# How do antibody replacements change predicted binding to a Selenomonas protein?

The target is a DUF2283 domain-containing protein from Selenomonas, possibly a single domain of it. The modelled site spans largely hydrophobic strands, a positively charged helical surface and neighbouring loops.

Target sequence: MGEKQVNKYDERHDVLHIFLGSQQNAFADEEAPGVYVNRDEDSDEIVGLTILDYSKKRAAVKEKYPKVNFPLMPTGT

Starting antibody Fv: VH: QVQLVQSGAEVKKPGSSVKVSCKASGYDFFDFQMSWVRQAPGQGLEYLGIILPFVDFTNYNEKFKGRVTITADKSTSTAYMELSSLRSEDTAVYYCARSLIEIDGVPTAFDVWGQGTMVTVSS VL: DVVMTQSPLSLPVTLGQPASISCRSSQSLVNSNGIIYLYWFQQRPGQSPRRLIYEASNRDSGVPDRFSGSGSGTDFTLKISRVEAEDVGVYYCMQSFRGPYTFGQGTKLEIK

Folding the sequences together gives this model.
């Protein structure tokens, strides 16, 4: 039983990995285009989420719902 | 500033449903997950589930699966929690709380909480 | 589910004295990269919970340095070096290593 629980953004491939529990023999099901739910093969428990083209998806959502996205205070100042 | 503002107190009969809202402001709603946690009077905290509005992903505590539904209205930056088939044991303050979607793999849970919504189920 | 066990459940403390709260998990909360999925929350009377410590030992912004967290694996400690009146409340540990996220029972800190 392995335990790997680190959310990870792969900047090179624009993939966001969300890990919710230990993964051993996990499989992925596409819930929406480029959005995968990772499940433990034996328990069917959700153990993670994998989001392809993350930055593009984020930009598209912000364009579709502009009023949702309050301007954030600059965090680097 | 960052705020999570919840709907007002509710009094419900056993067997009915309640839907609590949590309106987010002061931050990018799509950069955070929203969780729901409850607290029965004089008791500790109990996790119900989570939604990631960015992709409409939900995951529930198995204890409440089948009775809890978490949704989000993206146009109003509002998350909802609906609990059905209410029992007296469901009497609690219900909180929403956010978690940052961590880039580079360091999850940060429950940094901002709503004010709480008292739900009373009287038989 | 990961069981989180706090001790003591009631902690009367004299103002200005130290306080220590223990949290034990039923399994390790440390991933292969050494990240620790343990949080501490404070709930003052009549208020919502407030996060104090993330990743077992990192203080949130605005949390006084008299609060410190330590521990790894299954054993964790929250310490208050000098208790002040504003520290009255209930303290909860929480794990986010494995779903569902679970809390300890809470430790009620009181001034005696």
């Amino acid at each position: 039983m392995g335990e790997k629980q680190v959310n990870k953004y792969d900047e090179r491939h624009d993939v966001l990995h969300i890990f919710l529990g230990s993964q051993q023999n996990a499989f992925a099901d596409e819930e929406a285009p480029g959005v995968y739910v990772n499940r433990d093969e034996d328990s069917d428990e959700i153990v993670g989420l994998t989001i392809l083209d993350y930055s593009k998806k984020r930009a598209a959502v912000k364009e579709k719902y502009p009023k949702v996205n309050f301007p954030l205070m600059p965090t680097g100042t | 500033q960052v705020q999570l503002v919840q709907s007002g107190a509710e009094v419900k009969k056993p067997g009915s449903s309640v839907k609590v809202s949590c309106k987010a402001s002061g931050y990018d709603f799509f950069d955070f997950q929203m969780s729901w946690v409850r607290q029965a009077p004089g008791q500790g905290l109990e996790y119900l589930g989570i939604i990631l509005p960015f992709v409409d992903f939900t995951n529930y505590n198995e204890k409440f699966k089948g009775r809890v539904t978490i949704t989000a209205d993206k146009s109003t930056s509002t998350a909802y929690m609906e609990l059905s088939s209410l029992r007296s044991e469901d009497t609690a303050v219900y909180y929403c709380a956010r978690s940052l979607i961590e880039i580079d793999g360091v999850p940060t849970a429950f940094d901002v909480w709503g004010q709480g919504t008292m739900v009373t189920v009287s038989s | 589910d990961v069981v989180m066990t706090q001790s003591p459940l009631s902690l009367p403390v004299t103002l200005g004295q130290p306080a220590s709260i223990s949290c034990r998990s039923s399994q390790s909360l440390v991933n292969s990269n050494g990240i620790i999925y343990l949080y501490w929350f404070q709930q003052r009377p009549g208020q919502s919970p407030r996060r104090l410590i993330y990743e077992a030992s990192n203080r949130d912004s605005g949390v006084p340095d008299r609060f410190s967290g330590s521990g790894s694996g299954t054993d964790f400690t929250l310490k208050i070096s000098r208790v002040e009146a504003e520290d009255v409340g209930v303290y909860y540990c929480m794990q986010s290593f494995r779903g569902p996220y679970t809390f300890g029972q809470g430790t009620k800190l009181e001034i005696k």

Structures and outcomes are computed, not measured: each effect reflects how a model rates a predicted interface. Antibody residues are marked HC (heavy chain) or LC (light chain) and numbered sequentially along each chain; unmarked residues are the target's. Each variant in this ranked series is built on, and compared with, the best design so far.

## Trial 1

What does HC Gly26→Leu / HC Pro107→Ser / LC Tyr101→Ile do to the starting design, whose placement on the target is uncertain?

Prediction: It scores below the start, which is retained. The variant has no reliable placement either, so contacts cannot explain the loss.

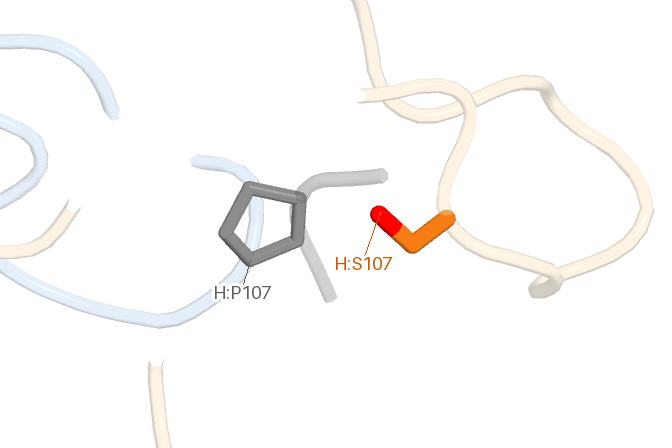
HC Pro107→Ser, old binder overlaid on the new pose, with the old side chain gray, the new orange, and no target residue (otherwise blue) near enough to draw. In every panel, a dashed line is a polar contact in that particular model; the discussion ignores those that don't recur across predictions.

## Trial 2

With the starting contacts unknown, how does HC Phe54→Asp / HC Phe57→Met fare in CDR-H2?

Prediction: It comes out behind. Two aromatic rings are gone, but the pose remains too uncertain to interpret.

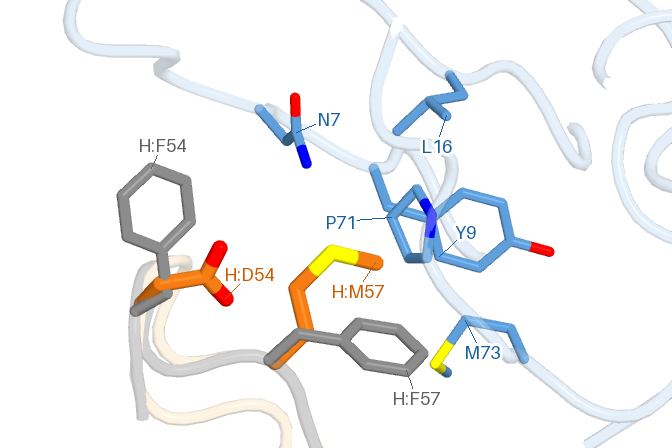
HC Phe54→Asp / HC Phe57→Met near Asn7, Tyr9 and Leu16, old binder overlaid on the new pose.

## Trial 3

What follows from LC Ile35→Asn / LC Gly99→Pro / LC Pro100→Ser, again at positions without dependable contacts?

Prediction: A large predicted gain, and all three carry forward. A defined pose emerges: LC Asn35 rests against Lys4 and hydrogen-bonds to the Gln5 backbone, LC Pro99 meets Leu20, Glu45 and Val47, and LC Ser100 hydrogen-bonds to Glu45. Together they probably anchor two light-chain loops.

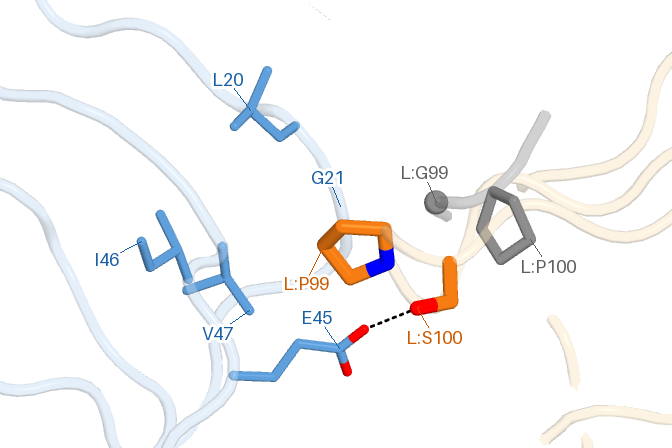
LC Gly99→Pro / LC Pro100→Ser beside Leu20, Glu45 and Val47.

## Trial 4

HC Phe30 touches Val61, Tyr65 and Val68, HC Phe54 lies against Ile51 and the helix, and HC Glu102 grazes Asn7. What about HC Phe30→Glu / HC Phe54→Leu / HC Glu102→Pro?

Prediction: The variant falls far behind. HC Glu30 forms salt bridges with Lys62 and Lys67, but HC Leu54 loses Ile51 and Lys57, and the pose shifts. HC Pro102 may also distort CDR-H3, where HC Asp104 loses its backbone bond to Asn7.

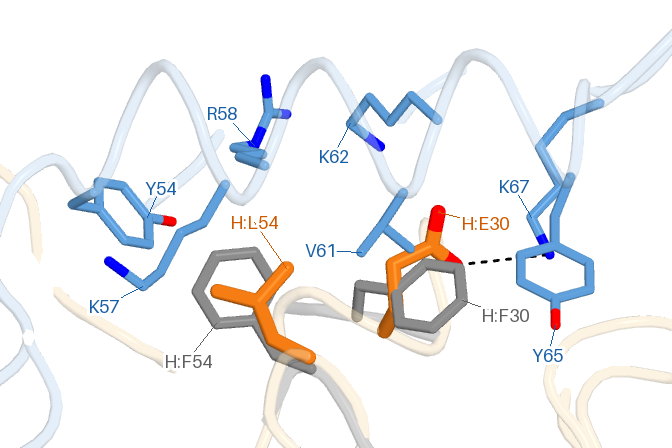
HC Phe30→Glu / HC Phe54→Leu near Tyr54, Val61 and Lys62.

## Trial 5

LC Asn31 and LC Tyr37 both hydrogen-bond to Gln5 and contact Ser22. How does LC Asn31→Asp / LC Tyr37→Thr compare?

Prediction: It is expected to reduce affinity sharply. LC Asp31 only brushes Ser22, and the shorter LC Thr37 makes no lasting contact, which likely loosens the hold on these loops.

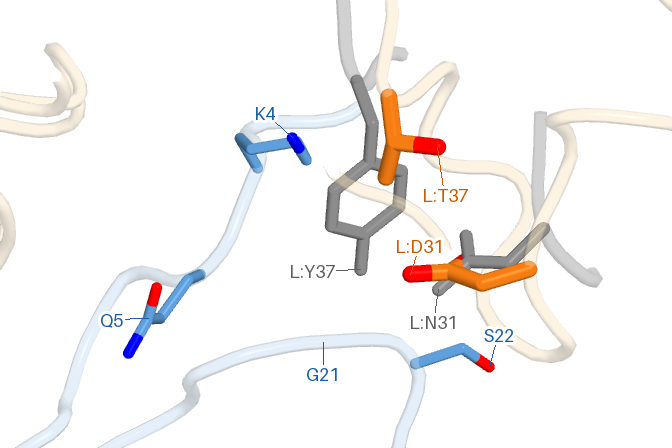
LC Asn31→Asp / LC Tyr37→Thr with Gln5, Gly21 and Ser22.

## Trial 6

HC Phe54 contacts the helix, LC Asn35 meets Lys4 and Gln5, and LC Phe97 lies against Ser22. What happens with HC Phe54→Trp / LC Asn35→His / LC Phe97→Ser?

Prediction: A large predicted loss. HC Trp54 misses Arg58 and Val61, LC His35 disengages, and LC Ser97 keeps only the backbone bond to Ser22. Poorer fit at any of the three could be responsible.

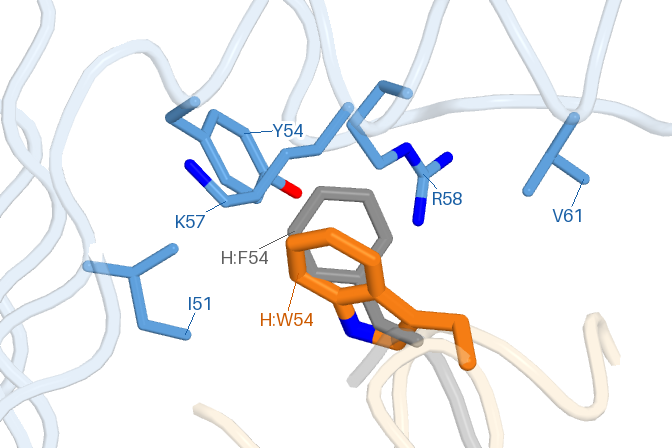
HC Phe54→Trp among Ile51, Tyr54, Lys57, Arg58 and Val61.

## Trial 7

HC Gln33 hardly reaches Ile18 and Leu20, while HC Val106 has no stable partner. Where does HC Gln33→Phe / HC Val106→Pro rank?

Prediction: It scores above the best design so far, and both replacements stay. HC Phe33 settles against Ile18, Leu20 and Leu49, plausibly covering this hydrophobic patch better than a polar amide. HC Pro106 only grazes Asn7 but may steady its loop, where HC Asp104 gains a salt bridge to Lys8.

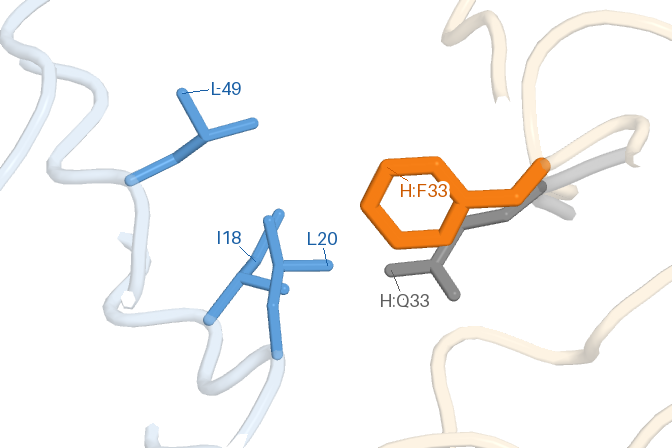
HC Gln33→Phe with Ile18, Leu20 and Leu49.

## Trial 8

HC Phe29 lacks a persistent target contact, and LC Tyr101 hydrogen-bonds to the Leu20 backbone. What comes of HC Phe29→Met / LC Tyr101→Trp?

Prediction: The pair comes out behind. LC Trp101 preserves the bond, but HC Asp28 loses salt bridges to Arg58 and Lys62, perhaps because changing its neighbour reshapes CDR-H1.

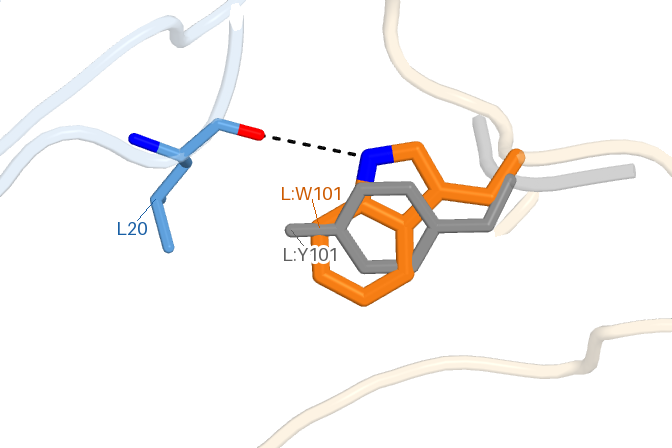
LC Tyr101→Trp beside Leu20.

## Trial 9

HC Phe30 now touches Val61 and Tyr65, and HC Gly105 pairs with the Asn7 backbone. What is the effect of HC Phe30→Glu / HC Gly105→Arg?

Prediction: It is expected to enhance affinity, and both are kept. HC Glu30 retains Val61 and joins HC Asp31 in salt bridges to Lys62, while HC Arg105 maintains the backbone bond. Charge matching probably helps, suggesting that trial 4 suffered from its other replacements or their combination.

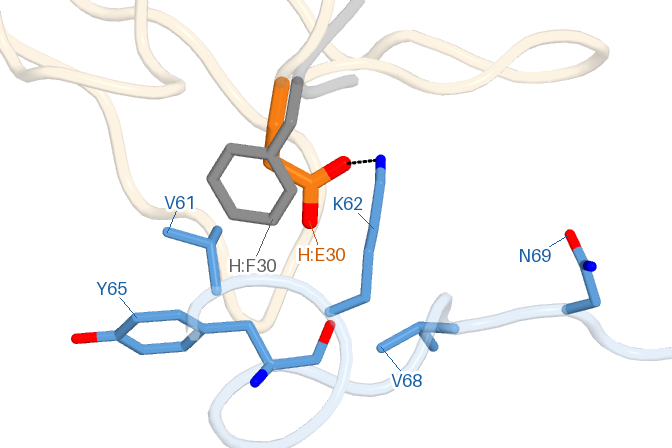
HC Phe30→Glu near Val61, Lys62 and Tyr65.

## Trial 10

HC Asp28 pairs with Arg58, HC Arg105 with Asn7, and LC Asn35 with Gln5. How does HC Asp28→Tyr / HC Arg105→Asp / LC Asn35→Tyr perform?

Prediction: It scores far below the best design so far. HC Tyr28 reaches Val61, Tyr65 and Phe70, and HC Asp105 still bonds to Asn7. However, salt bridges from HC positions 28 and 30 vanish and LC Tyr35 loses steady contact, apparently outweighing the new packing.

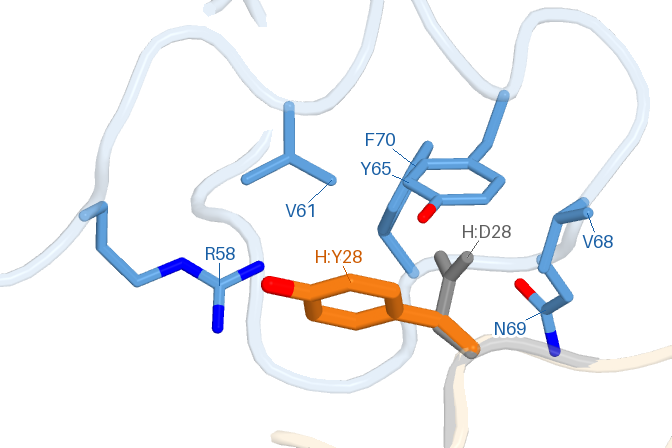
HC Asp28→Tyr near Arg58, Tyr65 and Phe70, old binder overlaid on the new pose.

## Trial 11

HC Val55 contacts Val35 and Ile51, LC Asn31 bonds to Ser22, and LC Arg98 forms a salt bridge with Glu45. What about HC Val55→Ser / LC Asn31→Asp / LC Arg98→His?

Prediction: A steep predicted loss. No trustworthy pose remains, possibly because hydrophobic, polar and charged contacts are disturbed at once.

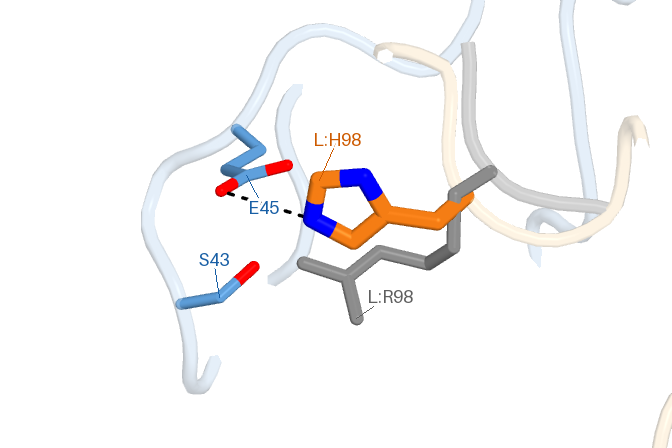
LC Arg98→His with Ser43 and Glu45.

## Trial 12

HC Ile103 rests on Tyr9, and HC Arg105 bonds to Asn7. Where does HC Ile103→Met / HC Arg105→Leu land?

Prediction: It lands behind. HC Met103 adds Asn7, Lys8 and Leu16, and HC Leu105 keeps the backbone bond, so the contacts leave this loss unexplained.

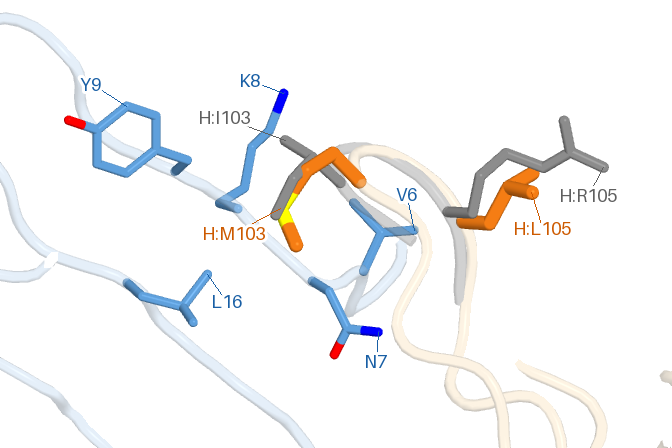
HC Ile103→Met / HC Arg105→Leu near Asn7, Lys8, Tyr9 and Leu16.

## Trial 13

LC Asn35 holds Lys4 and Gln5, while LC Ser96 skims Leu20 through Ser22. What does LC Asn35→Ala / LC Ser96→Val change?

Prediction: Reduced affinity is expected. LC Val96 adds no contact, and alanine's side chain cannot hydrogen-bond to Gln5. That probably matters, as may the lost salt bridge between LC Glu55 and Lys4 of the target.

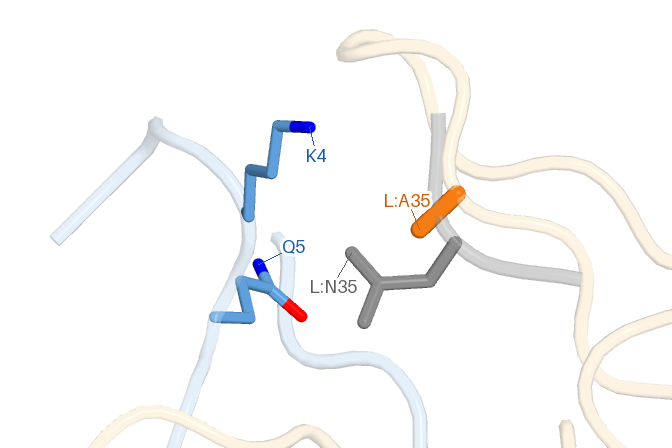
LC Asn35→Ala beside Lys4 and Gln5.

## Trial 14

LC Asn35 and LC Tyr101 bond to the backbones of Gln5 and Leu20, respectively. How does LC Asn35→Glu / LC Tyr101→Asn fare?

Prediction: A predicted loss. LC Glu35 preserves its position's contacts, but LC Asn101 seems too short to reach Leu20. Nearby hydrogen bonds to Ser22 and Gln24 also disappear.

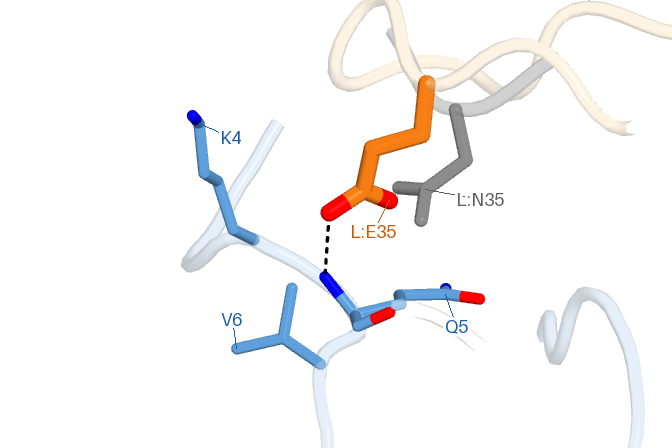
LC Asn35→Glu with Lys4, Gln5 and Val6.

## Trial 15

Given the HC Asp28 salt bridge to Arg58 and the HC Arg105 bond to Asn7, what does HC Asp28→Thr / HC Arg105→Gly do?

Prediction: It scores below the best design so far. HC Thr28 bonds instead to the Val68 and Asn69 backbones, and HC Gly105 barely engages. Losing salt bridges to both Arg58 and Lys62 is a plausible cause.

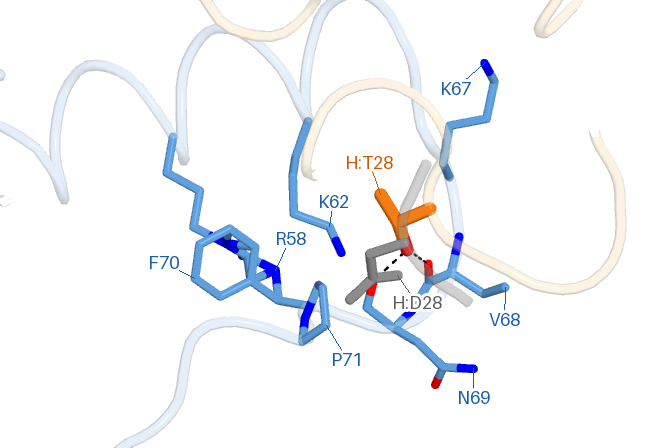
HC Asp28→Thr near Arg58, Lys62, Val68 and Asn69.

## Trial 16

HC Pro107 sits against Phe19, and LC Pro99 against Leu20, Glu45 and Val47. What follows from HC Pro107→His / LC Pro99→Tyr?

Prediction: The design comes out far behind. Its placement becomes uncertain; larger rings may crowd the interface, or the loops may need proline's rigidity.

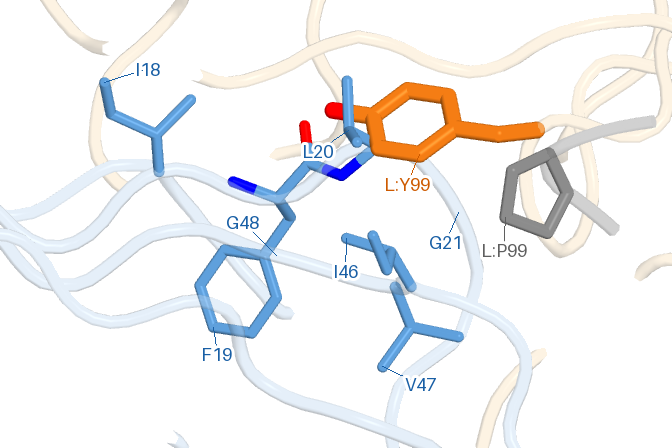
LC Pro99→Tyr near Leu20, Ile46 and Val47, with the variant overlaid on the earlier pose.

## Trial 17

HC Ile103 touches Tyr9, and HC Asp104 engages Asn7 and Lys8. How does HC Ile103→Tyr / HC Asp104→Tyr compare?

Prediction: It is expected to reduce affinity. The tyrosines reach Pro74 and Gly76, and the backbone pairing with Asn7 survives. This seems a poor exchange for Tyr9 packing and the Lys8 salt bridge.

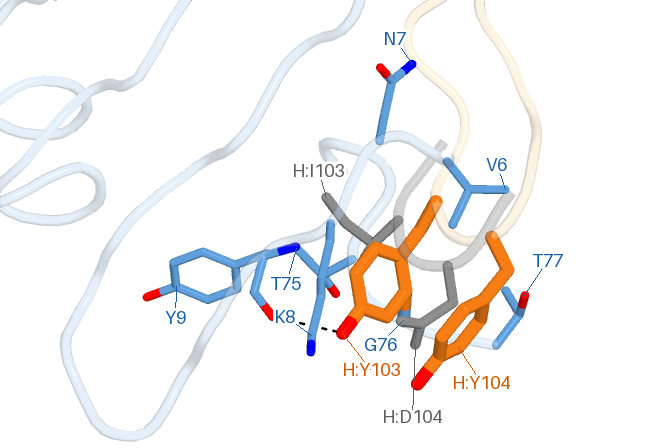
HC Ile103→Tyr / HC Asp104→Tyr with Asn7, Lys8, Tyr9 and Gly76.

## Trial 18

HC Asp31 pairs with Arg58 and Lys62, and HC Val55 meets Val35 and Ile51. What happens with HC Asp31→Gln / HC Val55→Leu?

Prediction: The result is a predicted loss. HC Leu55 keeps both partners, but neutral HC Gln31 moves to Phe70, Pro71 and Leu72. The neighbouring acids also lose their salt bridges, suggesting that they work as a cluster.

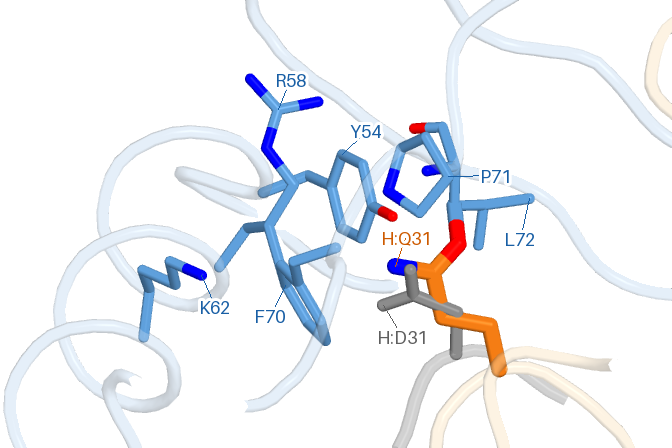
HC Asp31→Gln near Arg58, Lys62, Phe70 and Pro71.

## Which design ranks highest?

The trial 9 design, carrying the replacements from trials 3, 7 and 9, scores far above the start and has a confidently predicted interface.

Final sequence: VH: QVQLVQSGAEVKKPGSSVKVSCKASGYDFEDFFMSWVRQAPGQGLEYLGIILPFVDFTNYNEKFKGRVTITADKSTSTAYMELSSLRSEDTAVYYCARSLIEIDRPPTAFDVWGQGTMVTVSS VL: DVVMTQSPLSLPVTLGQPASISCRSSQSLVNSNGNIYLYWFQQRPGQSPRRLIYEASNRDSGVPDRFSGSGSGTDFTLKISRVEAEDVGVYYCMQSFRPSYTFGQGTKLEIK

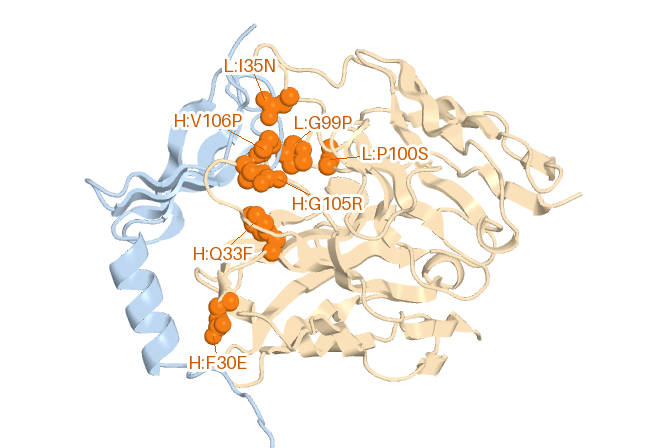
The final complex, target pale blue and binder pale orange, with side chains that differ from the start as orange spheres.

## What does this target want from a binder?

Replacements come in groups, so individual preferences are inferred. The predictions favor acids at HC 28, 30 and 31 facing Arg58 and Lys62. They also favor hydrophobic cover for the strands and adjoining helix from HC Phe33, HC Phe54, HC Val55 and HC Phe57. In CDR-H3, the preferred arrangement pairs backbones with Asn7, sets HC Ile103 against Tyr9 and offers HC Asp104 to Lys8.

Along the target's loops, the predictions favor hydrogen bonds from LC Asn31, LC Asn35 and LC Tyr101, aromatic packing from LC Tyr37 and LC Phe97, and LC Arg98, LC Pro99 and LC Ser100 around Glu45.

They disfavor combinations that neutralize the acidic cluster, resize HC Phe54, put rings at LC 35 or enlarge the contacting prolines. Extra contacts alone do not ensure a predicted gain, especially when salt bridges are the price.